Biochemist: The target is a bacterial cytochrome c6: MNRMIRIGVAATLALSASVAMAQAGADTYKSKCAMCHGADGLAQTGAGKAMKVPSVKDFKPGDDLIAITTDGKGKMPSYKGKLTDPQIKEVVSYLKSLGK

The starting antibody Fv is: VH: QVQLQESGPGLVAPSQSLSITCTVSGFSLTSYDVNWVRQPPGKGLEWLGMIDYDGETDYNSALKSRLSISKDNSKSQVFLKMNSLHTDDTARYYCARSKNLGIDYWGQGTTLTVSS VL: DIVLTQSPASLSASVGETVTITCRASGNVYFFLAWYQQKQGKSPQLLVYYASNLADGVPSRFSGSGSGTQYSLKINSLQPDDFGSYYCQHSTHDTSTFGGGTKLEIK

A model of the two together, with the target as the first chain:
């Protein structure tokens, strides 16, 4: 009973933590990024078209997306001081998942 | 320290062409966009165009047929060319750096007078 | 092209007053709106970008707001150094335009 409960609780907590991290990235993306990049990362929103935002599928594999998000580049804004380093990592990870 | 400095001819006759060089220091042209903006005497600001960090250009649609913007990243220089000048082109011409779509550093500008 | 209409075109105010300048866009500019101050005989200076972000070194008595087609610059507790001209600018659809400007004069 206690061993099965502890195993079940540990597995449930691990799954809950993974879901919470994925949810945090998705929530940040929705609130800070999706207007331009689109909910699907394809940048087919009004703002995405108006600013010629590239689709996530057109990102170069060597691009440092964390550095671009942190410092900005061209028309992409800097999020330094507006998002924490963990939040930037979470949202970039979520964005990459949209390109798969 | 970020600096931009315009160098142009000062006085040009109508129908001739304008060439202005913007020399920059304190930043790389591969990391920032450069805008051209003019201001006729006693009037407001008019955006002319921009060359981005990748070398792509955007132009004011009303002036596009007369404008050309280019750059030399290795010389830290941006160039504005405007053809078929007329007296309404008399203005102070600025080059100005942008990132995040805010133009955060401006040159002091150079005056162009178009007169017979 | 998107046209920016600034209001008022000119404004007289006293030191210590609060003023608001508006910028109306003929189409949605999606927060890609900046505000500039230009003092007589000087180059423009960035005050606000992305509608509400203060540029570095800009006093907190300046604030930008708005969305869609309606944007405002508010200046609380005017200082002598605040008199000059103010311009809004949008950057969307591979182009940019400035508003016509607002001249802020001492009363």
């Amino acid at each position: 009973m206690n061993r099965m409960i502890r195993i079940g609780v540990a597995a449930t907590l691990a799954l809950s933590a993974s879901v919470a991290m994925a949810q945090a990235g998705a929530d940040t993306y929705k609130s800070k990024c999706a207007m331009c990049h689109g909910a699907d990362g394809l940048a087919q929103t009004g703002a995405g078209k108006a600013m010629k935002v590239p689709s996530v599928k057109d990102f170069k594999p060597g691009d440092d997306l964390i550095a671009i998000t942190t410092d900005g580049k061209g028309k992409m804004p800097s999020y330094k001081g507006k998002l924490t380093d963990p939040q930037i990592k979470e949202v970039v990870s979520y964005l990459k998942s949209l390109g798969k | 320290q970020v600096q931009l400095q315009e160098s142009g001819p000062g006085l040009v006759a109508p129908s001739q062409s304008l060439s202005i060089t913007c020399t920059v220091s304190g930043f790389s042209l591969t990391s920032y966009d450069v805008n051209w903006v003019r201001q006729p005497p006693g009037k407001g600001l008019e955006w002319l165009g921009m060359i981005d960090y990748d070398g792509e250009t955007d132009y004011n649609s009303a002036l596009k047929s007369r404008l050309s913007i280019s750059k030399d990243n290795s010389k830290s220089q941006v160039f504005l060319k405007m053809n078929s000048l007329h007296t309404d082109d008399t203005a102070r011409y600025y080059c100005a750096r942008s990132k995040n779509l805010g133009i955060d550093y401006w040159g002091q500008g150079t005056t162009l007078t178009v007169s017979s | 092209d998107i046209v920016l209409t600034q209001s008022p075109a000119s404004l007289s105010a006293s030191v210590g007053e609060t003023v608001t300048i508006t910028c109306r866009a003929s189409g949605n500019v999606y927060f890609f709106l900046a505000w500039y101050q230009q003092k007589q005989g000087k180059s423009p200076q960035l005050l606000v970008y992305y509608a509400s972000n203060l540029a570095d070194g800009v006093p907190s008595r300046f604030s930008g707001s708005g969305s869609g087609t309606q944007y405002s610059l508010k200046i609380n507790s005017l200082q002598p150094d605040d008199f000059g001209s103010y311009y809004c600018q949008h950057s969307t659809h591979d182009t940019s335009t400035f508003g016509g400007g607002t001249k802020l004069e001492i009363k």

Structural biologist: All structures and binding changes here come from computational prediction, not from laboratory measurement.

Biochemist: Numbering sequentially along each chain, the first trial puts tryptophan in place of light-chain Phe31, isoleucine in place of Phe32 and leucine in place of Thr92. What happens?

Structural biologist: Phe31 rests on target Met35, Phe32 on Cys36 and Met51, and Thr92 on Met51. The variant ranks lower. Both methionines stay covered, but the Cys36 contact and two salt bridges to target Lys75 disappear. Isoleucine may lack the ring's reach.

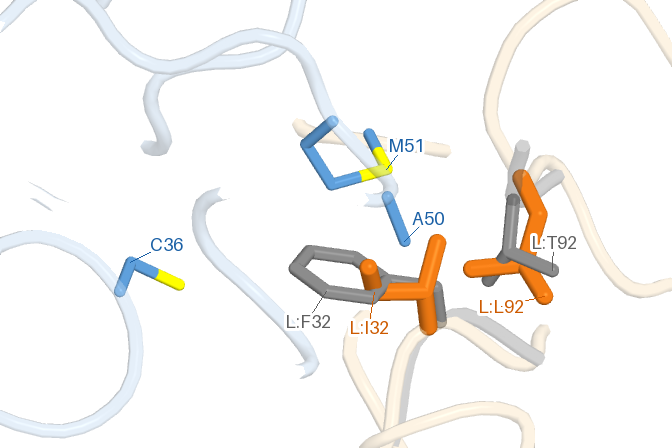
Light-chain Ile32 and Leu92 near target Cys36, Ala50 and Met51, with old side chains gray, new ones orange and target residues blue. Throughout, dashed lines are the polar contacts of just the one model drawn; the text follows the consensus of the predictions, so the two can differ.

Biochemist: What about isoleucine in place of both heavy-chain Tyr53 and light-chain His93, with tyrosine in place of light-chain Asp94?

Structural biologist: Tyr53 lies against target Lys73 and Gly74, His93 shares a backbone hydrogen bond with Ala50, and Asp94 pairs with Lys52 and Lys75. This is a far poorer predicted binder, with no reliable placement. Removing an acid between two lysines may contribute.

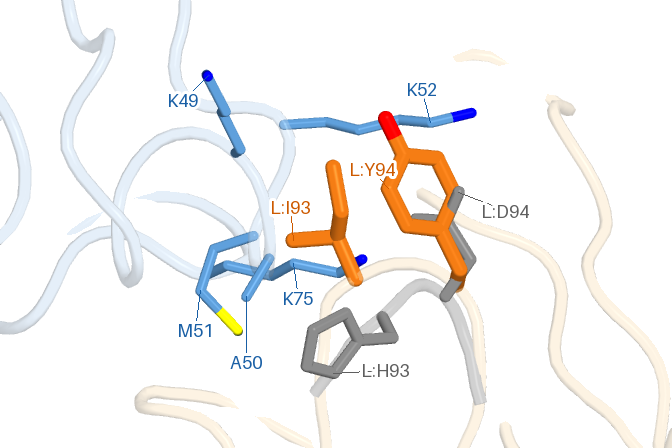
Light-chain Ile93 and Tyr94, overlaid on the reference pose, near target Ala50, Lys52 and Lys75.

Biochemist: Glycine in place of light-chain Phe31 and aspartate in place of Phe32?

Structural biologist: Those rings cover target Met35, Cys36 and Met51. The modelled interface deteriorates sharply, leaving the pose uncertain. Neither a missing side chain nor a charge is likely to suit that hydrophobic patch.

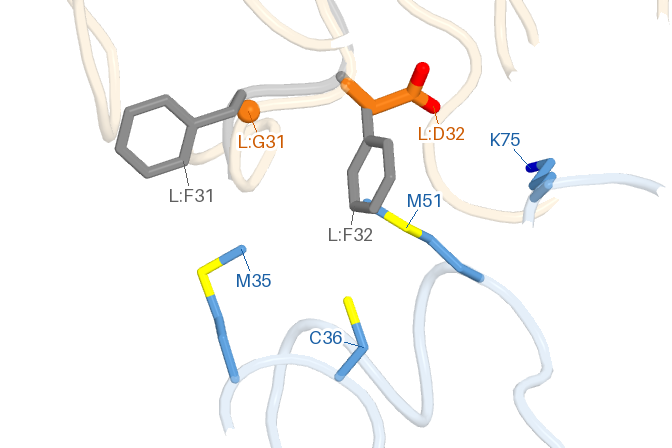
Light-chain Gly31 and Asp32 near target Met35, Cys36 and Met51.

Biochemist: Aspartate in place of heavy-chain Tyr53, with arginine in place of light-chain Tyr30 and glutamate in place of Asp94?

Structural biologist: Tyr30 covers target Gly46, Ala47 and Ala50, while Tyr53 and Asp94 meet the lysines. The combination is expected to reduce affinity greatly. No dependable pose emerges, and no single substitution can be blamed.

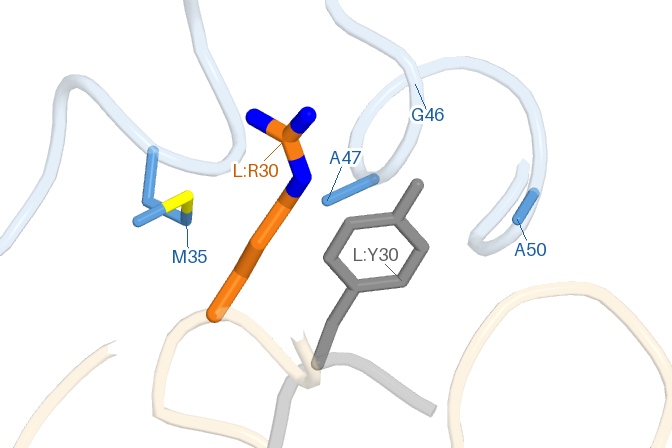
Light-chain Arg30 near target Gly46, Ala47 and Ala50.

Biochemist: Proline in place of heavy-chain Asp33, with glutamine in place of light-chain Tyr30 and serine in place of Asn53?

Structural biologist: Beside Tyr30's broad contact, the others are marginal: Asp33 grazes target Gly74, and Asn53 grazes Lys82. The variant ranks lower and has no settled pose, so the cause is unclear.

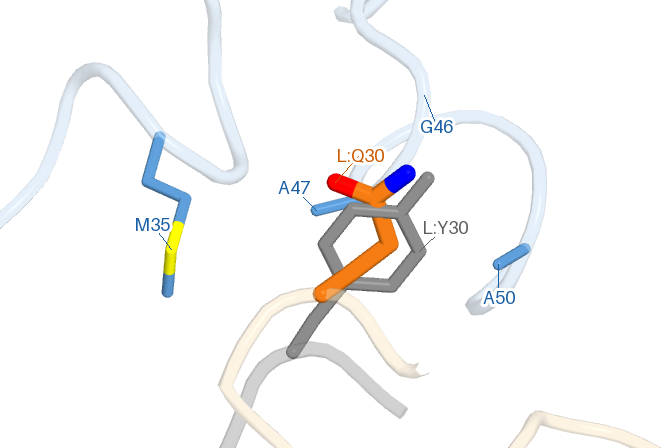
Light-chain Gln30 near target Gly46, Ala47 and Ala50.

Biochemist: And glutamate in place of light-chain Tyr30, alone?

Structural biologist: That replaces the ring over target Gly46, Ala47 and Ala50, and gives a poorer predicted binder. Glutamate keeps the first two contacts but misses Ala50, and neighboring contacts shift. An acid probably covers these small nonpolar residues less well.

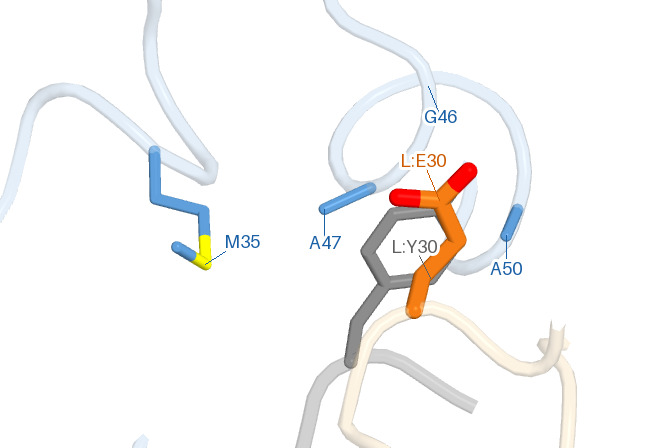
Light-chain Glu30 near target Gly46, Ala47 and Ala50.

Biochemist: Aspartate in place of heavy-chain Lys99, histidine in place of Asn100, and phenylalanine in place of light-chain His93?

Structural biologist: Lys99 touches target Gly72, Asn100 meets Pro77 and hydrogen-bonds to the Ser78 backbone, and His93 sits on Ala50. The design ranks far lower, with no trustworthy pose. Disturbing both chains' third binding loops together may be too much.

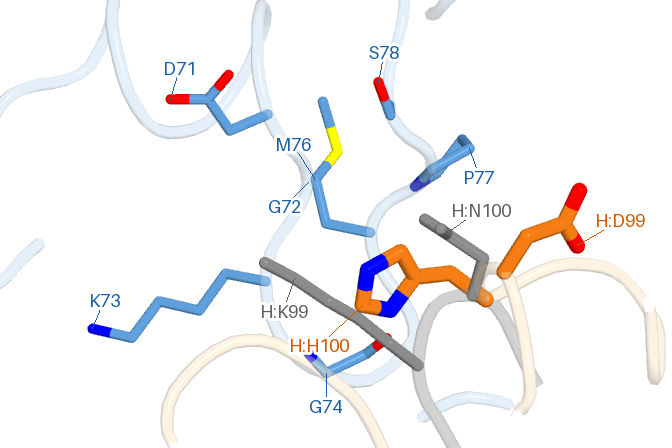
Heavy-chain Asp99 and His100 near target Gly72, Pro77 and Ser78.

Biochemist: In the heavy chain, glutamate in place of both Tyr53 and Asn100, and serine in place of Leu101?

Structural biologist: These contact the target loop from Lys73 to Ser78, with Leu101 against Lys75. The ranking is essentially unchanged. Glu53 and Ser101 only brush the target and two Lys75 salt bridges go, but Glu100 gains a backbone hydrogen bond with Gly74. Gains may offset losses.

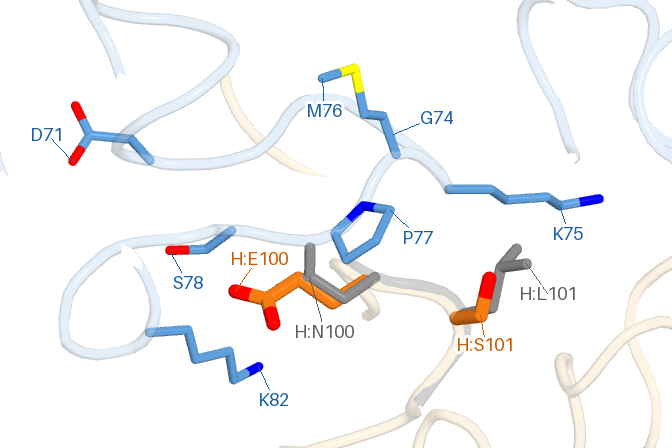
Heavy-chain Glu100 and Ser101 near target Gly74, Lys75, Pro77 and Ser78.

Biochemist: Arginine in place of heavy-chain Lys99, with methionine in place of light-chain Phe32 and leucine in place of His93?

Structural biologist: The originals touch target Gly72, the Cys36 and Met51 pair, and Ala50, respectively. The modelled interface deteriorates. Arg99 adds a hydrogen bond to the Gly72 backbone and Leu93 keeps the Ala50 bond, but Met32 loses Cys36, again suggesting that the ring matters.

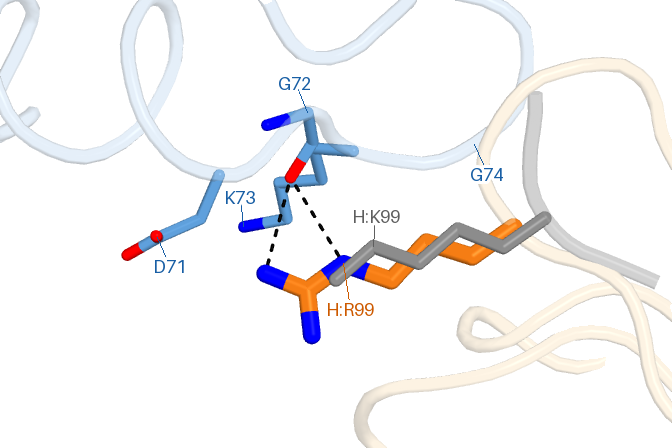
Heavy-chain Arg99 near target Asp71, Gly72 and Lys73.

Biochemist: In the light chain, aspartate in place of Thr92, glutamine in place of His93 and proline in place of Asp94?

Structural biologist: This stretch meets target Ala50, Met51, Lys52 and Lys75. Affinity is expected to fall steeply, and the placement is unresolved. Proline removes the lysines' acidic partner at 94 and may distort the loop.

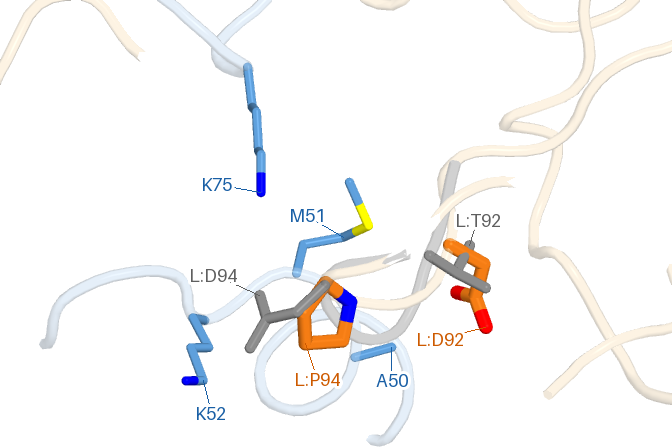
Light-chain Asp92 and Pro94, overlaid on the reference pose, near target Met51, Lys52 and Lys75.

Biochemist: Just isoleucine in place of light-chain Phe31?

Structural biologist: Phe31 leans on target Met35. The variant ranks about level with the reference. Isoleucine keeps that contact, so a nonaromatic hydrophobic side chain seems sufficient.

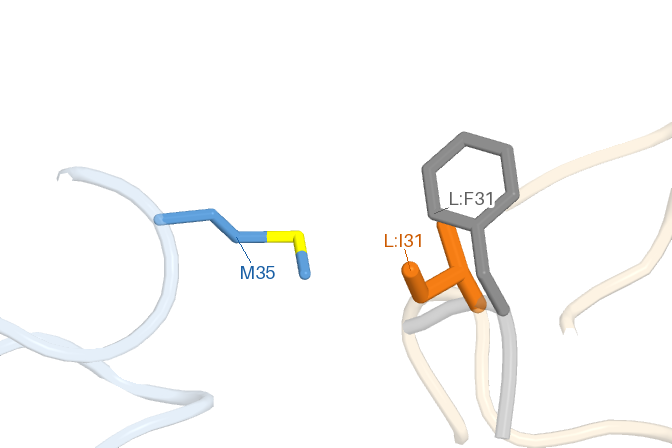
Light-chain Ile31 beside target Met35.

Biochemist: Methionine in place of light-chain Tyr30?

Structural biologist: Tyr30 spans target Gly46, Ala47 and Ala50. This is a much poorer predicted binder, lacking a credible pose. Hydrophobicity alone apparently cannot replace tyrosine in this setting.

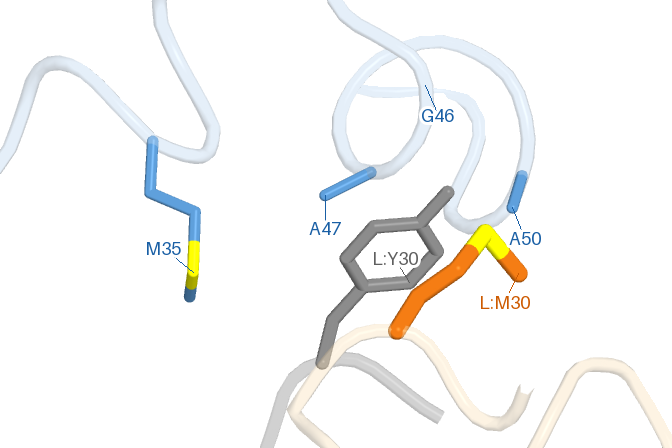
Light-chain Met30 near target Gly46, Ala47 and Ala50.

Biochemist: Histidine in place of heavy-chain Lys99 and tyrosine in place of light-chain Phe31?

Structural biologist: Their respective partners are target Gly72 and Met35. The modelled interface improves, and this becomes the reference. Tyr31 keeps Met35, His99 only skims target Asp71, and heavy-chain Asp58 loses its salt bridge to Lys75. The contacts do not explain the gain, though less positive charge might suit this lysine-rich surface.

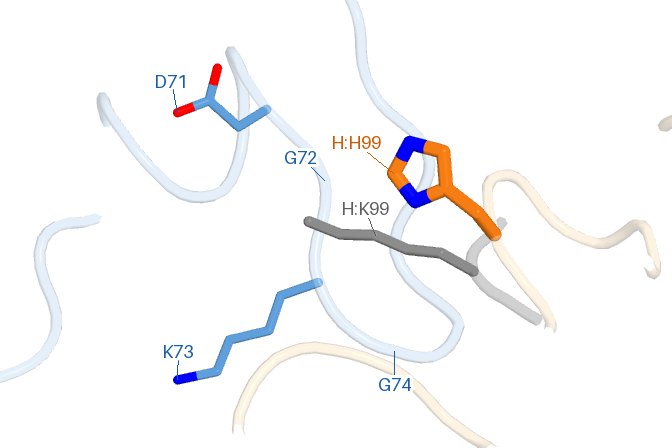
Heavy-chain His99 near target Asp71, Gly72 and Lys73.

Biochemist: Leucine in place of heavy-chain Ser98?

Structural biologist: Ser98 has no consistent target contact. The substitution is expected to enhance affinity and is carried forward. Leucine reaches target Lys75, plausibly against its nonpolar stem, while heavy-chain Asp33 settles on Gly74 and light-chain Thr92 on Ala50.

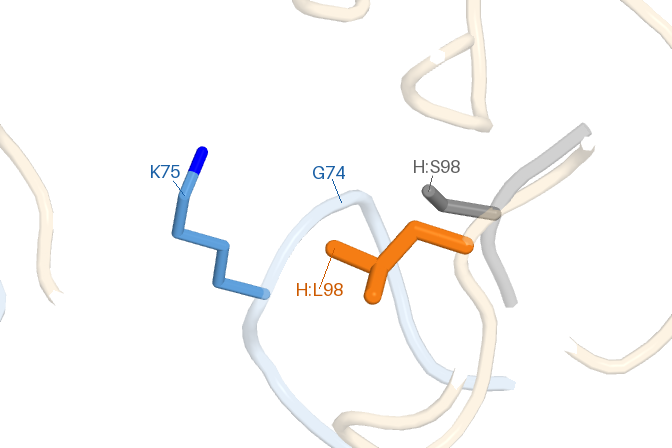
Heavy-chain Leu98 near target Gly74 and Lys75.

Biochemist: In the light chain, arginine in place of Tyr30, histidine in place of Tyr49 and alanine in place of His93?

Structural biologist: Tyr30 covers target Gly46, Ala47 and Ala50, framework Tyr49 grazes Lys82, and His93 bonds to Ala50. This is a better predicted binder and the new reference. Arg30 retains Gly46 and Ala47, and His49 makes no lasting contact. Ala93 keeps the backbone bond and now touches Met51, Lys52 and Lys75, perhaps because its small size allows a closer approach. The credit cannot be divided, and Arg30's earlier showing suggests that context matters.

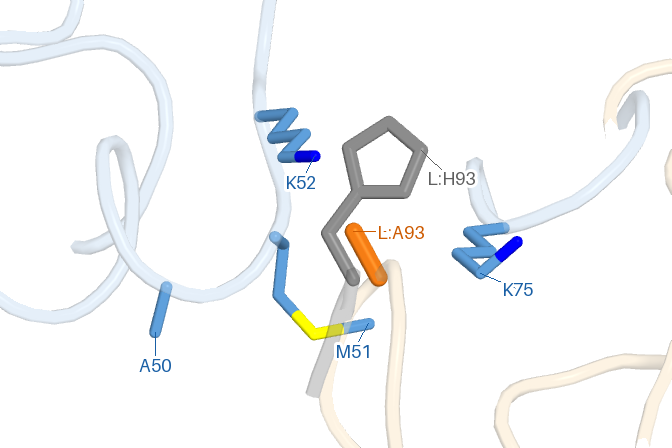
Light-chain Ala93 near target Ala50, Met51, Lys52 and Lys75.

Biochemist: Aspartate in place of light-chain Thr92?

Structural biologist: Thr92 now rests on target Ala50. The ranking hardly moves, so the reference stands. Aspartate keeps that contact, although light-chain Ala93 loses Lys75. An acid seems tolerable here.

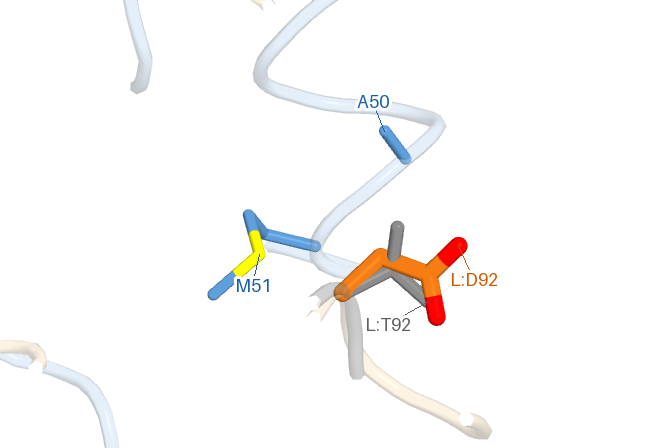
Light-chain Asp92 near target Ala50 and Met51.

Biochemist: Which design is best overall?

Structural biologist: The one with heavy-chain Leu98 and His99 and light-chain Arg30, Tyr31, His49 and Ala93. It ranks far above the start, with a confidently modelled interface: VH: QVQLQESGPGLVAPSQSLSITCTVSGFSLTSYDVNWVRQPPGKGLEWLGMIDYDGETDYNSALKSRLSISKDNSKSQVFLKMNSLHTDDTARYYCARLHNLGIDYWGQGTTLTVSS VL: DIVLTQSPASLSASVGETVTITCRASGNVRYFLAWYQQKQGKSPQLLVHYASNLADGVPSRFSGSGSGTQYSLKINSLQPDDFGSYYCQHSTADTSTFGGGTKLEIK

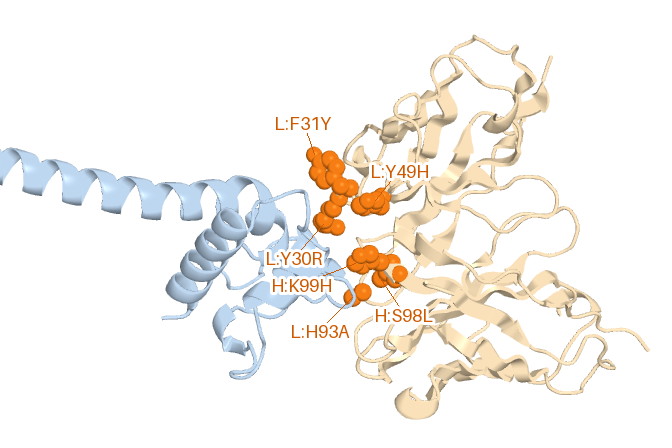
The final complex, with the target pale blue, the binder pale orange and side chains that differ from the start as orange spheres.

Biochemist: So what does this target want?

Structural biologist: The predictions favor hydrophobic cover for target Met35 and Met51: tyrosine, phenylalanine or isoleucine at light-chain 31, and phenylalanine at 32. Light-chain 30 covers target Gly46 and Ala47, with tyrosine or, in the final setting, arginine. Alanine fits at light-chain 93, whose backbone bonds to target Ala50.

The target's lysines favor acidic partners, with light-chain Asp94 at Lys52 and heavy-chain Asp33 at Lys75 in the final model. Heavy-chain 98 favors leucine over serine, although its own Lys75 contact is not evident in that model. Heavy-chain Tyr53 lies on target Lys73 and Gly74, and Asn100 bonds to the Ser78 backbone, though both appear replaceable.

The predictions argue against glutamate or methionine at light-chain 30 and, less certainly because other substitutions came along, against replacing light-chain Phe32 or Asp94.